# Designing a nanobody against a RimI-like acetylase

The target is a bacterial ribosomal protein S18 acetylase RimI-like enzyme.

Target sequence: MNIRLEPATESQLKTLMTWLPERRQCLQWGGPQFRYPFTEQTFFEDCRWRELPSHALVNAERELLGFGQYYGRLGRCHLGRLIVSPQHRGAGLGKALVTKLVQQGCSQLDARECSLFVLKDNTPAQKLYKKLGFQEAAYPEPHDWLAGCNYMIAPSENFIA

Starting nanobody, numbered sequentially rather than by an antibody scheme: QVQLQESGGGLVQPGGSLRLSCAASGRTRGVFVDGWFRQAPGKGREFVASIYWYGGATDYTDSVKGRFTISRDNAKNTMYLQMNNLKPEDTATYYCARGEVYYRPYIREGYLHWGQGTQVTVSS

Predicted structure:
């Protein structure tokens, strides 16, 4: 295995900033409260990378391949801020990122399920998550930003190595 | 399943100090935020300070910055609030709470477990 998950570093977050060159990409990844245009300081603050477990997917040379966060939400291991390097898309890294985050996050949170939000019009992500066993589920309280998103849940056991 | 118990409250003169403790029992593994809230007579429960399990980041309401310090001893499953230079305005029942990290720490609805409270009275 030549790819691994590790805690994100400040240097890796700076690289991640270059993956979000337009406002829509930043809002899709970061959510409606993420400021754009961003500076280094506002990016770090809005990312909440010191509050939420934040991890980098890297290869043997420690090149940044992807990034993601997990935290507890409604008793599940909720995944957020998922992104794969623009230079490595189409190489199955989305599956690797989600799988590794779920394995670590469900263990750390003692959670039997994982969850995420995905935009209804993000067809590639929708296909990936369904292939991984995520299924649409009702979210208990609607919010304006949820109108454009699906809430999806998968059993953590789908990701056992 | 997590139970929280405060201790360390009391009567103190203005300018004095107290250290509050919040002992957690039951399930202690997870990724959570711990907080202190306070409630003065006739007022709602107000955010005071928070500390994240991950990374140890802290936050404080403006009126206590520089005077209060939140900390945690993971081996004892206990969180602390060191309160220095106490003022009469700090008089309240202090509650510890544990919540999910998704919510900002000042959002009461994000806290799932609460202690029973400890009284702090700052009076001459």
């Amino acid at each position: 295995m030549n790819i691994r998950l590790e805690p994100a570093t400040e240097s890796q977050l700076k690289t991640l900033m270059t993956w979000l060159p337009e406002r829509r990409q930043c809002l899709q990844w970061g959510g409606p409260q993420f400021r754009y245009p961003f500076t280094e300081q506002t990016f770090f603050e809005d990312c909440r990378w010191r509050e939420l477990p934040s991890h980098a997917l890297v290869n043997a040379e420690r090149e940044l391949l992807g990034f993601g966060q997990y935290y507890g939400r409604l008793g599940r291991c909720h995944l957020g801020r998922l992104i794969v390097s623009p230079q490595h898309r189409g190489a199955g890294l989305g599956k690797a990122l989600v799988t590794k985050l779920v394995q670590q996050g469900c263990s750390q949170l003692d959670a039997r399920e994982c969850s995420l939000f995905v935009l209804k019009d993000n067809t590639p992500a929708q296909k990936l998550y369904k292939k991984l066993g995520f299924q649409e589920a009702a979210y208990p309280e609607p919010h304006d930003w949820l109108a454009g998103c699906n809430y999806m849940i998968a059993p953590s056991e789908n990701f056992i190595a | 399943q997590v139970q929280l118990q405060e201790s360390g409250g009391g009567l103190v003169q203005p300018g004095g100090s107290l250290r509050l403790s919040c002992a957690a029992s039951g399930r202690t593994r997870g990724v959570f935020v711990d907080g202190w809230f306070r409630q003065a007579p006739g007022k709602g429960r107000e955010f005071v300070a928070s500390i994240y399990w991950y990374g140890g980041a802290t936050d404080y309401t403006d009126s206590v910055k520089g005077r209060f310090t939140i900390s945690r001893d993971n081996a004892k499953n206990t969180m602390y609030l060191q309160m220095n230079n106490l003022k009469p305005e700090d008089t309240a029942t202090y509650y510890c709470a544990r919540g999910e990290v998704y919510y900002r720490p000042y959002i009461r609805e994000g806290y799932l477990h609460w202690g029973q409270g400890t009284q702090v009275t700052v009076s001459s």

All structures and binding effects here come from computation, not from experiment.

## CDR1 and the target's Gln108

Q: Binder Gly30, in CDR1, just grazes the target's helical residue Gln108. What's the binding verdict on Gly30→Ser?

A: Favorable: stronger binding is predicted. Ser30 rests against Gln108, and their backbones form a hydrogen bond. Replacing flexible glycine may steady the loop in a shape that suits this bond. The mutant becomes the parent sequence, the one that new changes are made on and compared with.

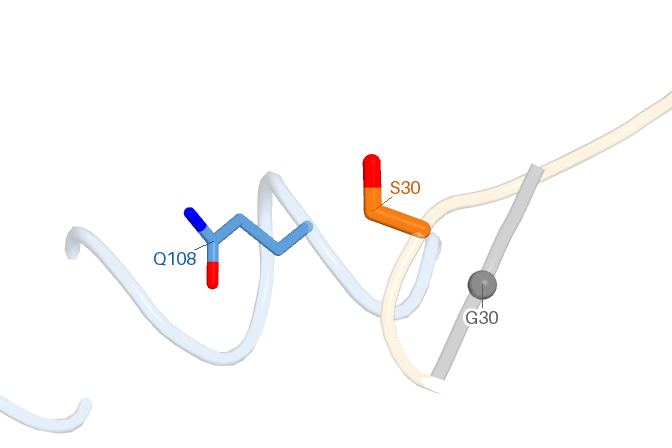
Gly30→Ser beside target Gln108, with the old side chain gray, the new one orange and target residues blue. In every panel, a dashed line is a polar contact in that particular model; the description keeps to bonds found in a majority of the models.

## CDR2 and CDR3 around the target's Arg48 and Arg50

Q: In CDR2, Gly56 lightly touches the target's loop residue Arg50. Is Gly56→Gln worth making?

A: Probably not; binding is predicted to fall sharply. Gln56 hydrogen-bonds to Arg50, and the binder picks up contacts with target Pro53, Gln108 and Leu109. However, binder Tyr54 stops packing on target Leu52 and Pro53, and Ser30 loses its packing on Gln108. The added side chain seems to shift the binder at the expense of more useful contacts.

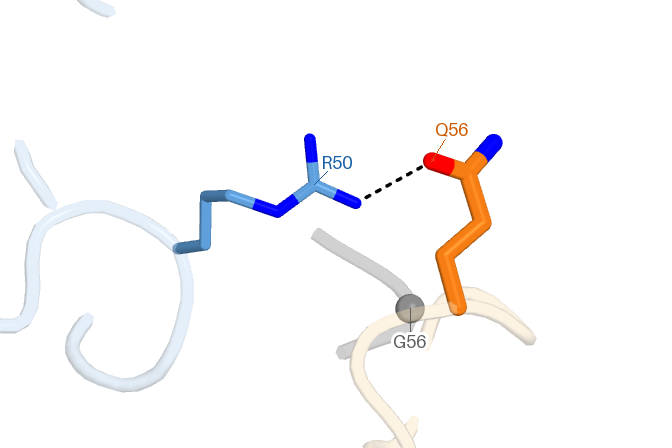
Gly56→Gln beside target Arg50.

Q: CDR3's Arg104 lies against target Arg48, despite their like charges, and forms a salt bridge with target Glu51. Can I order Arg104→Tyr without worrying about losing binding?

A: No, predicted binding drops steeply, and the mutant has no reliable docking position. Tyrosine removes the repulsion but also the salt bridge, and its rigid ring may fit poorly where a flexible chain lay.

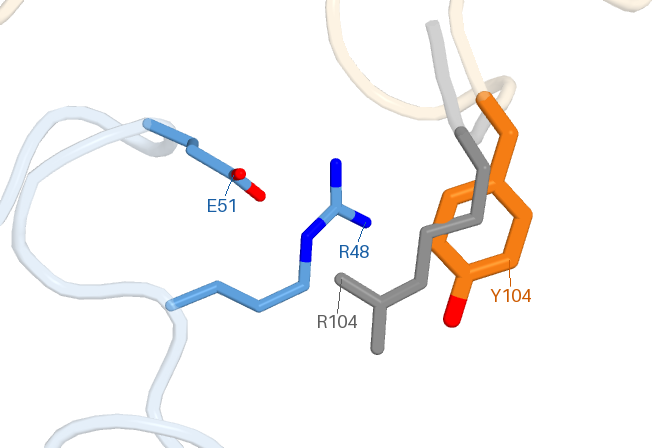
Arg104→Tyr with target Arg48 and Glu51.

Q: Ala57, in CDR2, packs against target Arg50. Is Ala57→Gly a neutral change as far as binding goes?

A: No, it's predicted to be very detrimental, leaving the binder's placement uncertain. Glycine gives up the methyl group and frees the backbone, so both the contact and the loop's shape may suffer.

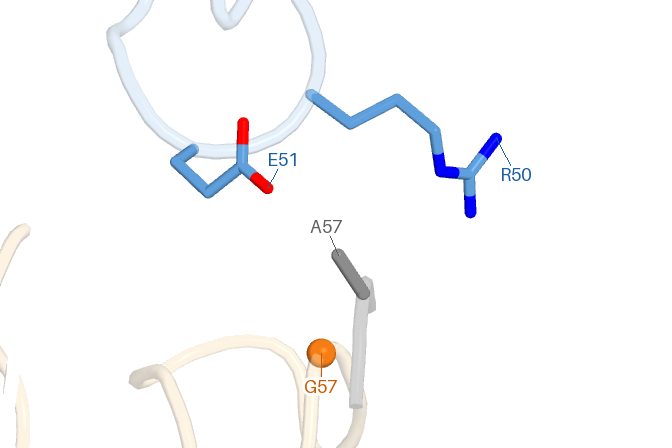
Ala57→Gly near target Arg50 and Glu51.

Q: CDR3's Glu100 only skims target Gly72, Arg73, Leu74 and Gly75. What's the binding verdict on Glu100→Gln?

A: Unfavorable: much weaker binding is predicted, with no convincing arrangement of the complex. Such light contacts don't explain the loss. Since glutamine is about the same size but neutral, the negative charge may matter, perhaps by attracting Arg73.

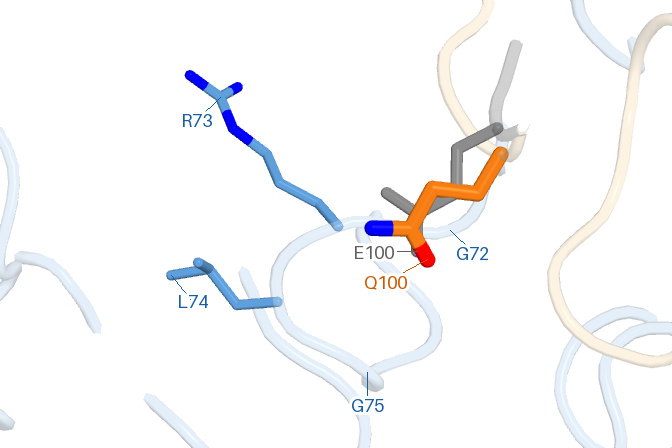
Glu100→Gln, laid onto the parent's pose, with target Gly72, Arg73, Leu74 and Gly75.

## CDR2 along the target's Arg50 to Ser54

Q: Binder Tyr54 lies across target Arg50, Glu51, Leu52 and Pro53 and hydrogen-bonds to the backbone of target Ser54. Its neighbor Gly55 bonds to Arg50 through its own backbone. Is Tyr54→Glu + Gly55→Ser worth a try?

A: Probably not; a large fall in binding is predicted. Glu54 only brushes Pro53, Ser55 hardly reaches Arg50, and binder Ser30 no longer packs on Gln108. A charged side chain seems a poor substitute for a ring on this partly nonpolar surface, though either change could be responsible.

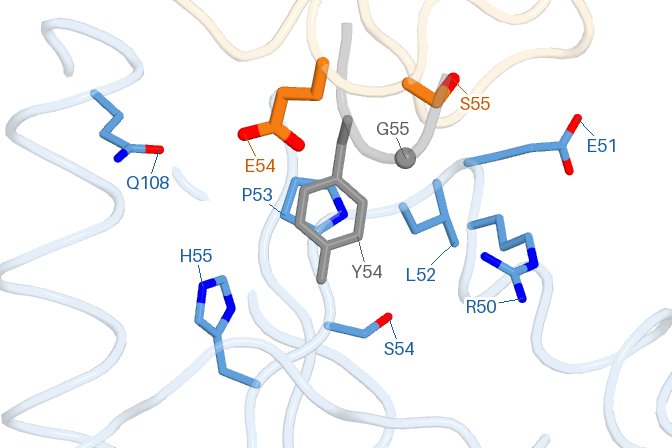
Tyr54→Glu + Gly55→Ser with target Arg50 through His55 and Gln108.

Q: While Tyr54 covers that stretch, CDR3's Val101 packs on target Leu52 and Tyr71 and makes a backbone hydrogen bond to Arg48. Can I order Tyr54→Asn + Val101→Asn without risking binding?

A: No, binding is expected to drop greatly, and no dependable pose emerges. Both changes put a small polar amide where a more hydrophobic side chain met Leu52. That probably weakens packing, but their effects can't be separated.

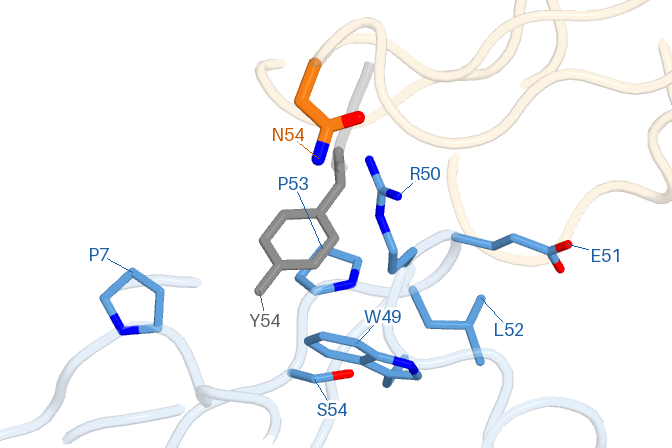
Tyr54→Asn, laid onto the parent's pose, with target Pro7 and Trp49 through Ser54.

Q: Tyr54 supplies both packing along target Arg50 to Pro53 and a bond to the target's backbone. Is Tyr54→Ile by itself neutral for binding?

A: No, it's strongly detrimental in the prediction, and the binder finds no clear seat. Isoleucine is hydrophobic, but it is shorter and has no hydroxyl, so it probably can't span the surface as tyrosine does.

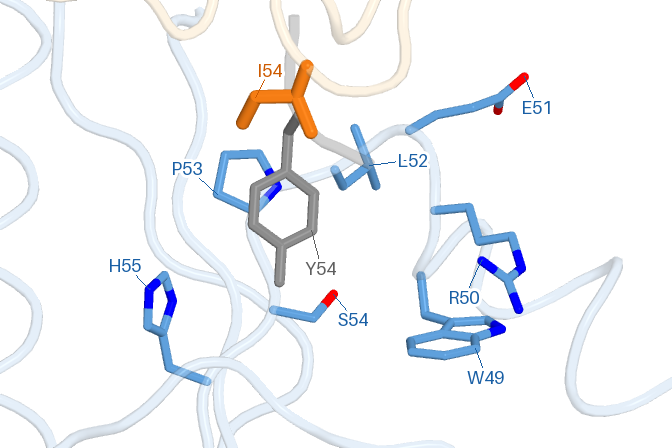
Tyr54→Ile with target Trp49 through His55.

## CDR1 at Gln108 and CDR3 at Arg73

Q: Binder Ser30 packs on target Gln108 and shares a backbone hydrogen bond with it. What's the binding verdict on Ser30→Gln?

A: Favorable: the prediction is stronger binding. Gln30 makes the same kinds of contact, so these don't explain the gain, though its longer chain may lie more snugly against Gln108. This mutant is now the parent sequence.

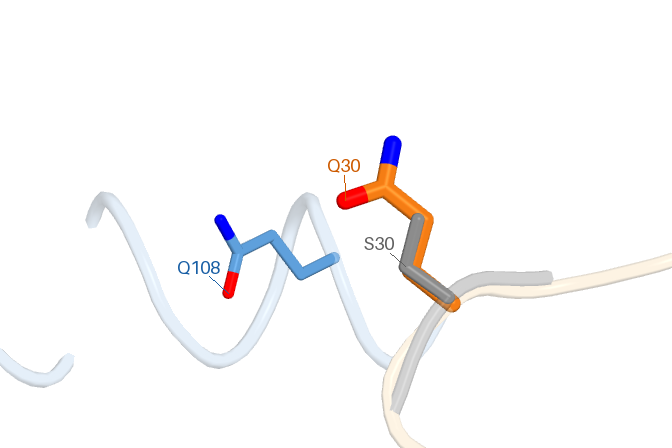
Ser30→Gln beside target Gln108.

Q: In CDR3, Tyr102 packs on the target's strand residues Tyr71 and Arg73, hydrogen-bonds to Arg73, and bonds to Arg48 through its backbone. Tyr103 just touches Arg48. Would Tyr102→Phe + Tyr103→Gly be worth it?

A: Probably not; predicted binding falls a long way, with no trustworthy pose. Phenylalanine loses only a hydroxyl, whereas glycine loses a whole ring and could loosen CDR3. That makes Gly103 a plausible cause, but the pair doesn't isolate it.

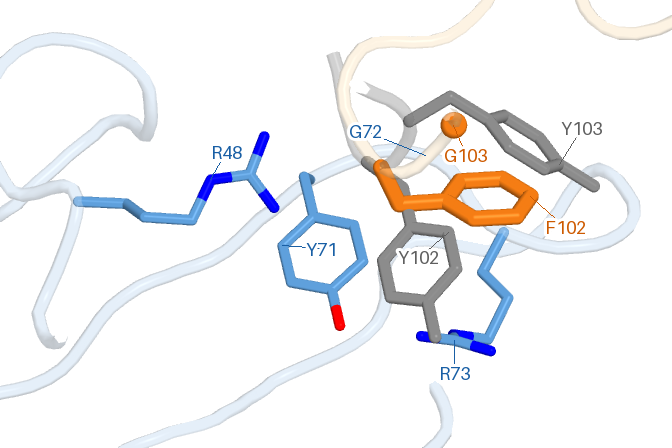
Tyr102→Phe + Tyr103→Gly with target Arg48, Tyr71, Gly72 and Arg73.

## CDR1 and CDR2 around the target's Pro53

Q: In this parent, binder Tyr54 packs along target Arg50 to Ser54 and keeps its bond to the Ser54 backbone. Can I order Tyr54→Leu without fear of losing binding?

A: No, a steep drop is predicted, and the docking becomes uncertain. Leucine branches differently from isoleucine yet fares similarly, which suggests that hydrophobicity alone can't replace tyrosine's flat ring and hydroxyl.

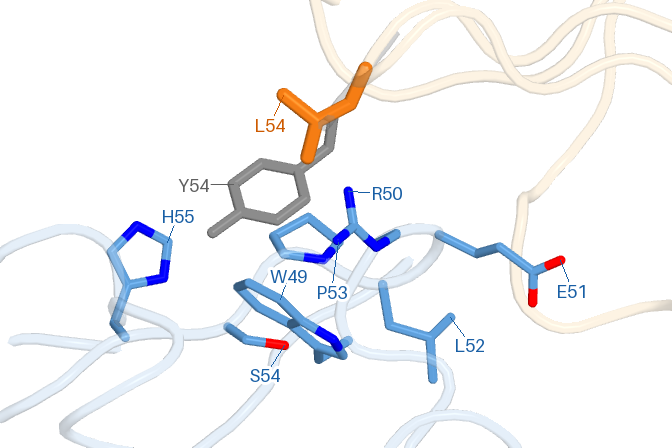
Tyr54→Leu with target Trp49 through His55.

Q: CDR2's Trp53 makes only glancing contact with target Gln108, as CDR3's Glu100 does with target Gly72. Is Trp53→Asp + Glu100→Asn neutral for binding?

A: No, it's computed to be very detrimental. Asp53 makes no lasting contact, and Asn100 still grazes Gly72. In CDR1, Gln30 gains packing on target Leu109 but loses its backbone bond to Gln108, Arg29 leaves Leu109, and Arg27 loses its salt bridge to target Asp110. Trp53 may help support CDR1, although this mutant also removes the charge at position 100.

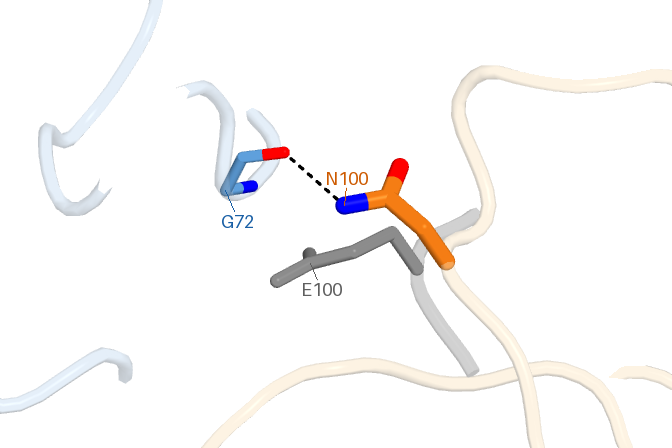
Glu100→Asn beside target Gly72.

Q: Binder Gln30 holds target Gln108 through packing and a bond between backbones. What's the binding verdict on Gln30→Tyr?

A: Unfavorable: far weaker binding is predicted. Tyr30 packs on target Pro53, His55 and Gln108 and hydrogen-bonds to His55, Tyr70 and Gln104. Yet the backbone bond disappears, and binder Arg29 comes off target Leu109. The ring apparently makes its new contacts by pulling CDR1 out of a better position.

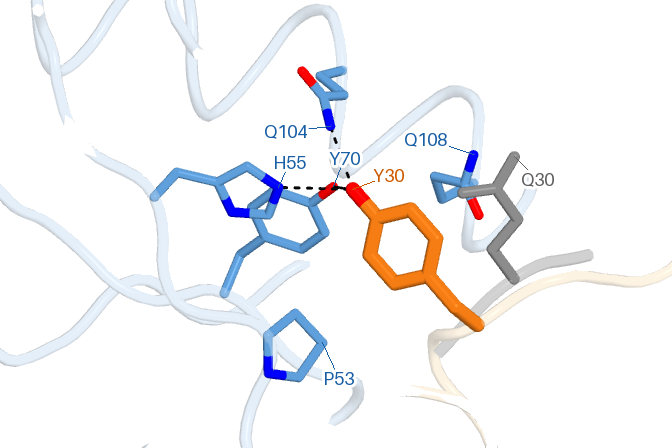
Gln30→Tyr, with the old binder laid onto the new pose, among target Pro53, His55, Tyr70, Gln104 and Gln108.

Q: Tyr54's ring lies along target Arg50 to Ser54, with a hydrogen bond to the Ser54 backbone. Is Tyr54→His worth making?

A: Probably not; binding is predicted to weaken greatly. His54 bonds to the backbone of Arg50 instead and loses the broad packing, while binder Trp53 settles on target Pro53. The smaller, more polar ring probably can't cover the same ground.

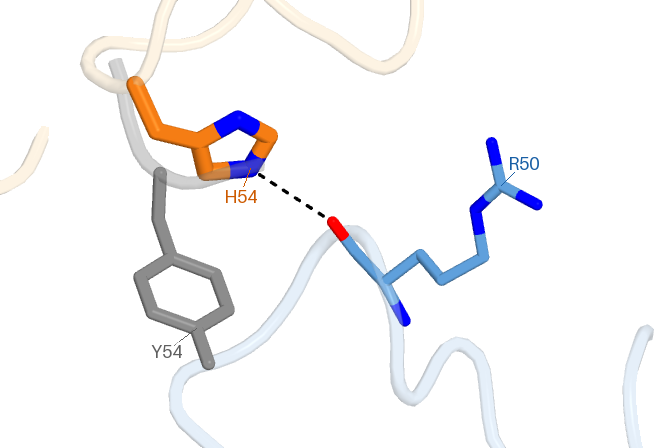
Tyr54→His, with the old binder laid onto the new pose, beside target Arg50.

## The contacts with Arg48, Tyr71 and their surroundings

Q: CDR2's Tyr52 hydrogen-bonds to target Arg48 and packs on Glu51. CDR3's Tyr102 packs on target Tyr71 and Arg73 and bonds to both Arg73 and Arg48. Can I order Tyr52→Phe + Tyr102→Leu without worrying about binding?

A: Yes, binding is predicted to improve. Phe52 still packs on Glu51, and Leu102 keeps the packing on Tyr71 and Arg73 and the backbone bond to Arg48. The lost side-chain hydrogen bonds may have barely repaid the cost of shedding water. Neither change can be credited alone, and both enter the parent sequence.

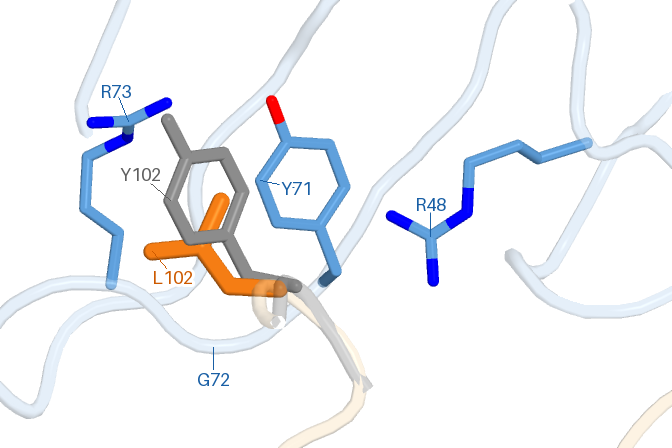
Tyr102→Leu with target Arg48, Tyr71, Gly72 and Arg73.

Q: In the new parent, Gln30 still packs on target Gln108 and bonds to its backbone. Is Gln30→Asn a neutral change?

A: No, it's predicted to be highly detrimental, with no well-defined complex. Length alone can't be the reason, since the smaller serine worked in an earlier parent. Asparagine's amide, held close to the backbone, may favor a different loop shape.

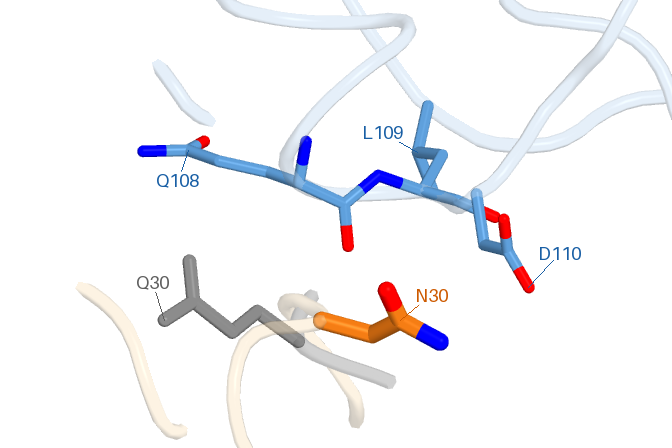
Gln30→Asn, laid onto the parent's pose, with target Gln108, Leu109 and Asp110.

Q: Binder Gly55 now only brushes target Arg50, while Val101 packs on target Leu52 and Tyr71 and makes a backbone bond to Arg48. What's the binding verdict on Gly55→Leu + Val101→Pro?

A: Indifferent: no real change is predicted. Leu55 packs on Arg50, and Pro101 keeps the backbone bond but gives up valine's packing. Binder Glu100 gains packing on target Gly72, while Tyr54 loses it on target Ser54 and Ala57 on Arg50. Gains and losses may cancel, and the parent sequence stays.

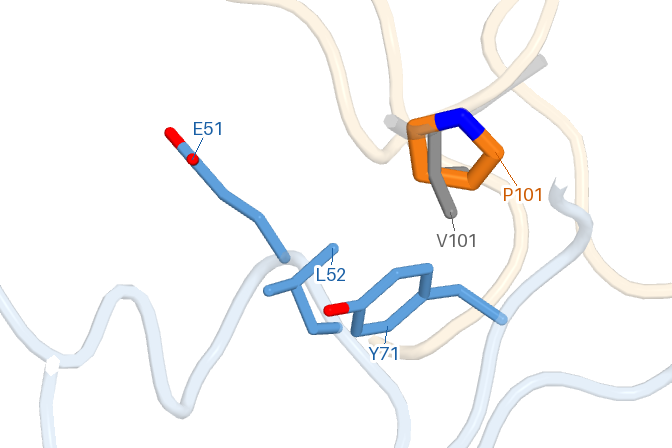
Val101→Pro with target Glu51, Leu52 and Tyr71.

Q: With Phe52 and Leu102 in place, binder Tyr54 packs on target Arg50 and Leu52 through His55, still bonding to the Ser54 backbone. Is Tyr54→Ile worth it in this setting?

A: Probably not; a large loss of binding is again predicted, with no reliable pose. Improvements elsewhere don't seem to relieve the need for tyrosine's reach and hydroxyl.

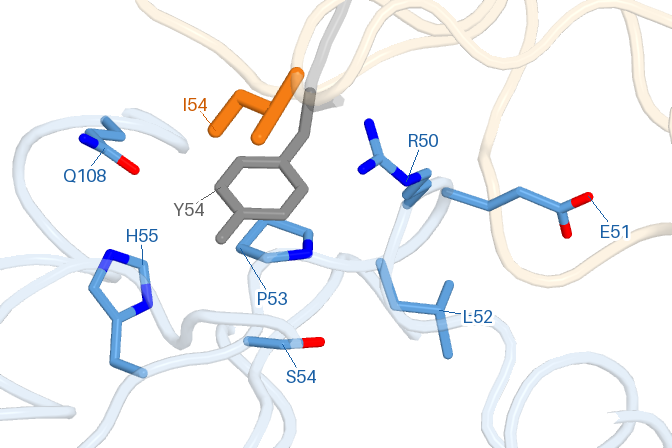
Tyr54→Ile, laid onto the parent's pose, with target Arg50 through His55 and Gln108.

## What this target wants from a binder

The best design carries Gly30→Gln, reached by way of serine, and Tyr52→Phe + Tyr102→Leu. It is predicted to bind far better than the starting nanobody, with a confidently modelled interface.

Its sequence is: QVQLQESGGGLVQPGGSLRLSCAASGRTRQVFVDGWFRQAPGKGREFVASIFWYGGATDYTDSVKGRFTISRDNAKNTMYLQMNNLKPEDTATYYCARGEVLYRPYIREGYLHWGQGTQVTVSS

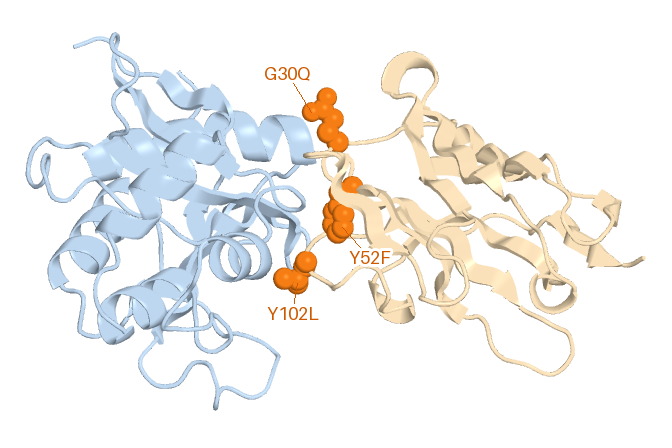
The whole final complex, with the target pale blue, the binder pale orange and the side chains that differ from the start as orange spheres.

In CDR2, the predictions favor tyrosine at binder position 54, lying across target Arg50 to His55 and bonding to the backbone. Every replacement tried, alone or in a pair, fares much worse. Around it they favor Phe52 against target Glu51, glycine at 56 and Ala57 against target Arg50.

In CDR1, they favor glutamine at 30, with serine next, keeping the backbone bond to target Gln108. Binder Arg29 and Val31 pack on target Leu109 alongside it.

In CDR3, the backbones of residues 101 to 103 hold target Arg48, while nonpolar Val101 and Leu102 cover target Leu52, Tyr71 and Arg73. The predictions also favor keeping the charged Glu100 and Arg104, although the final contacts don't fully explain why.

They argue against tyrosine or asparagine at 30, glutamine at 56, and paired changes that strip the ring from Trp53 or Tyr103. More broadly, they favor preserving the packing and backbone bonds that seat the loops over adding side-chain hydrogen bonds that displace them.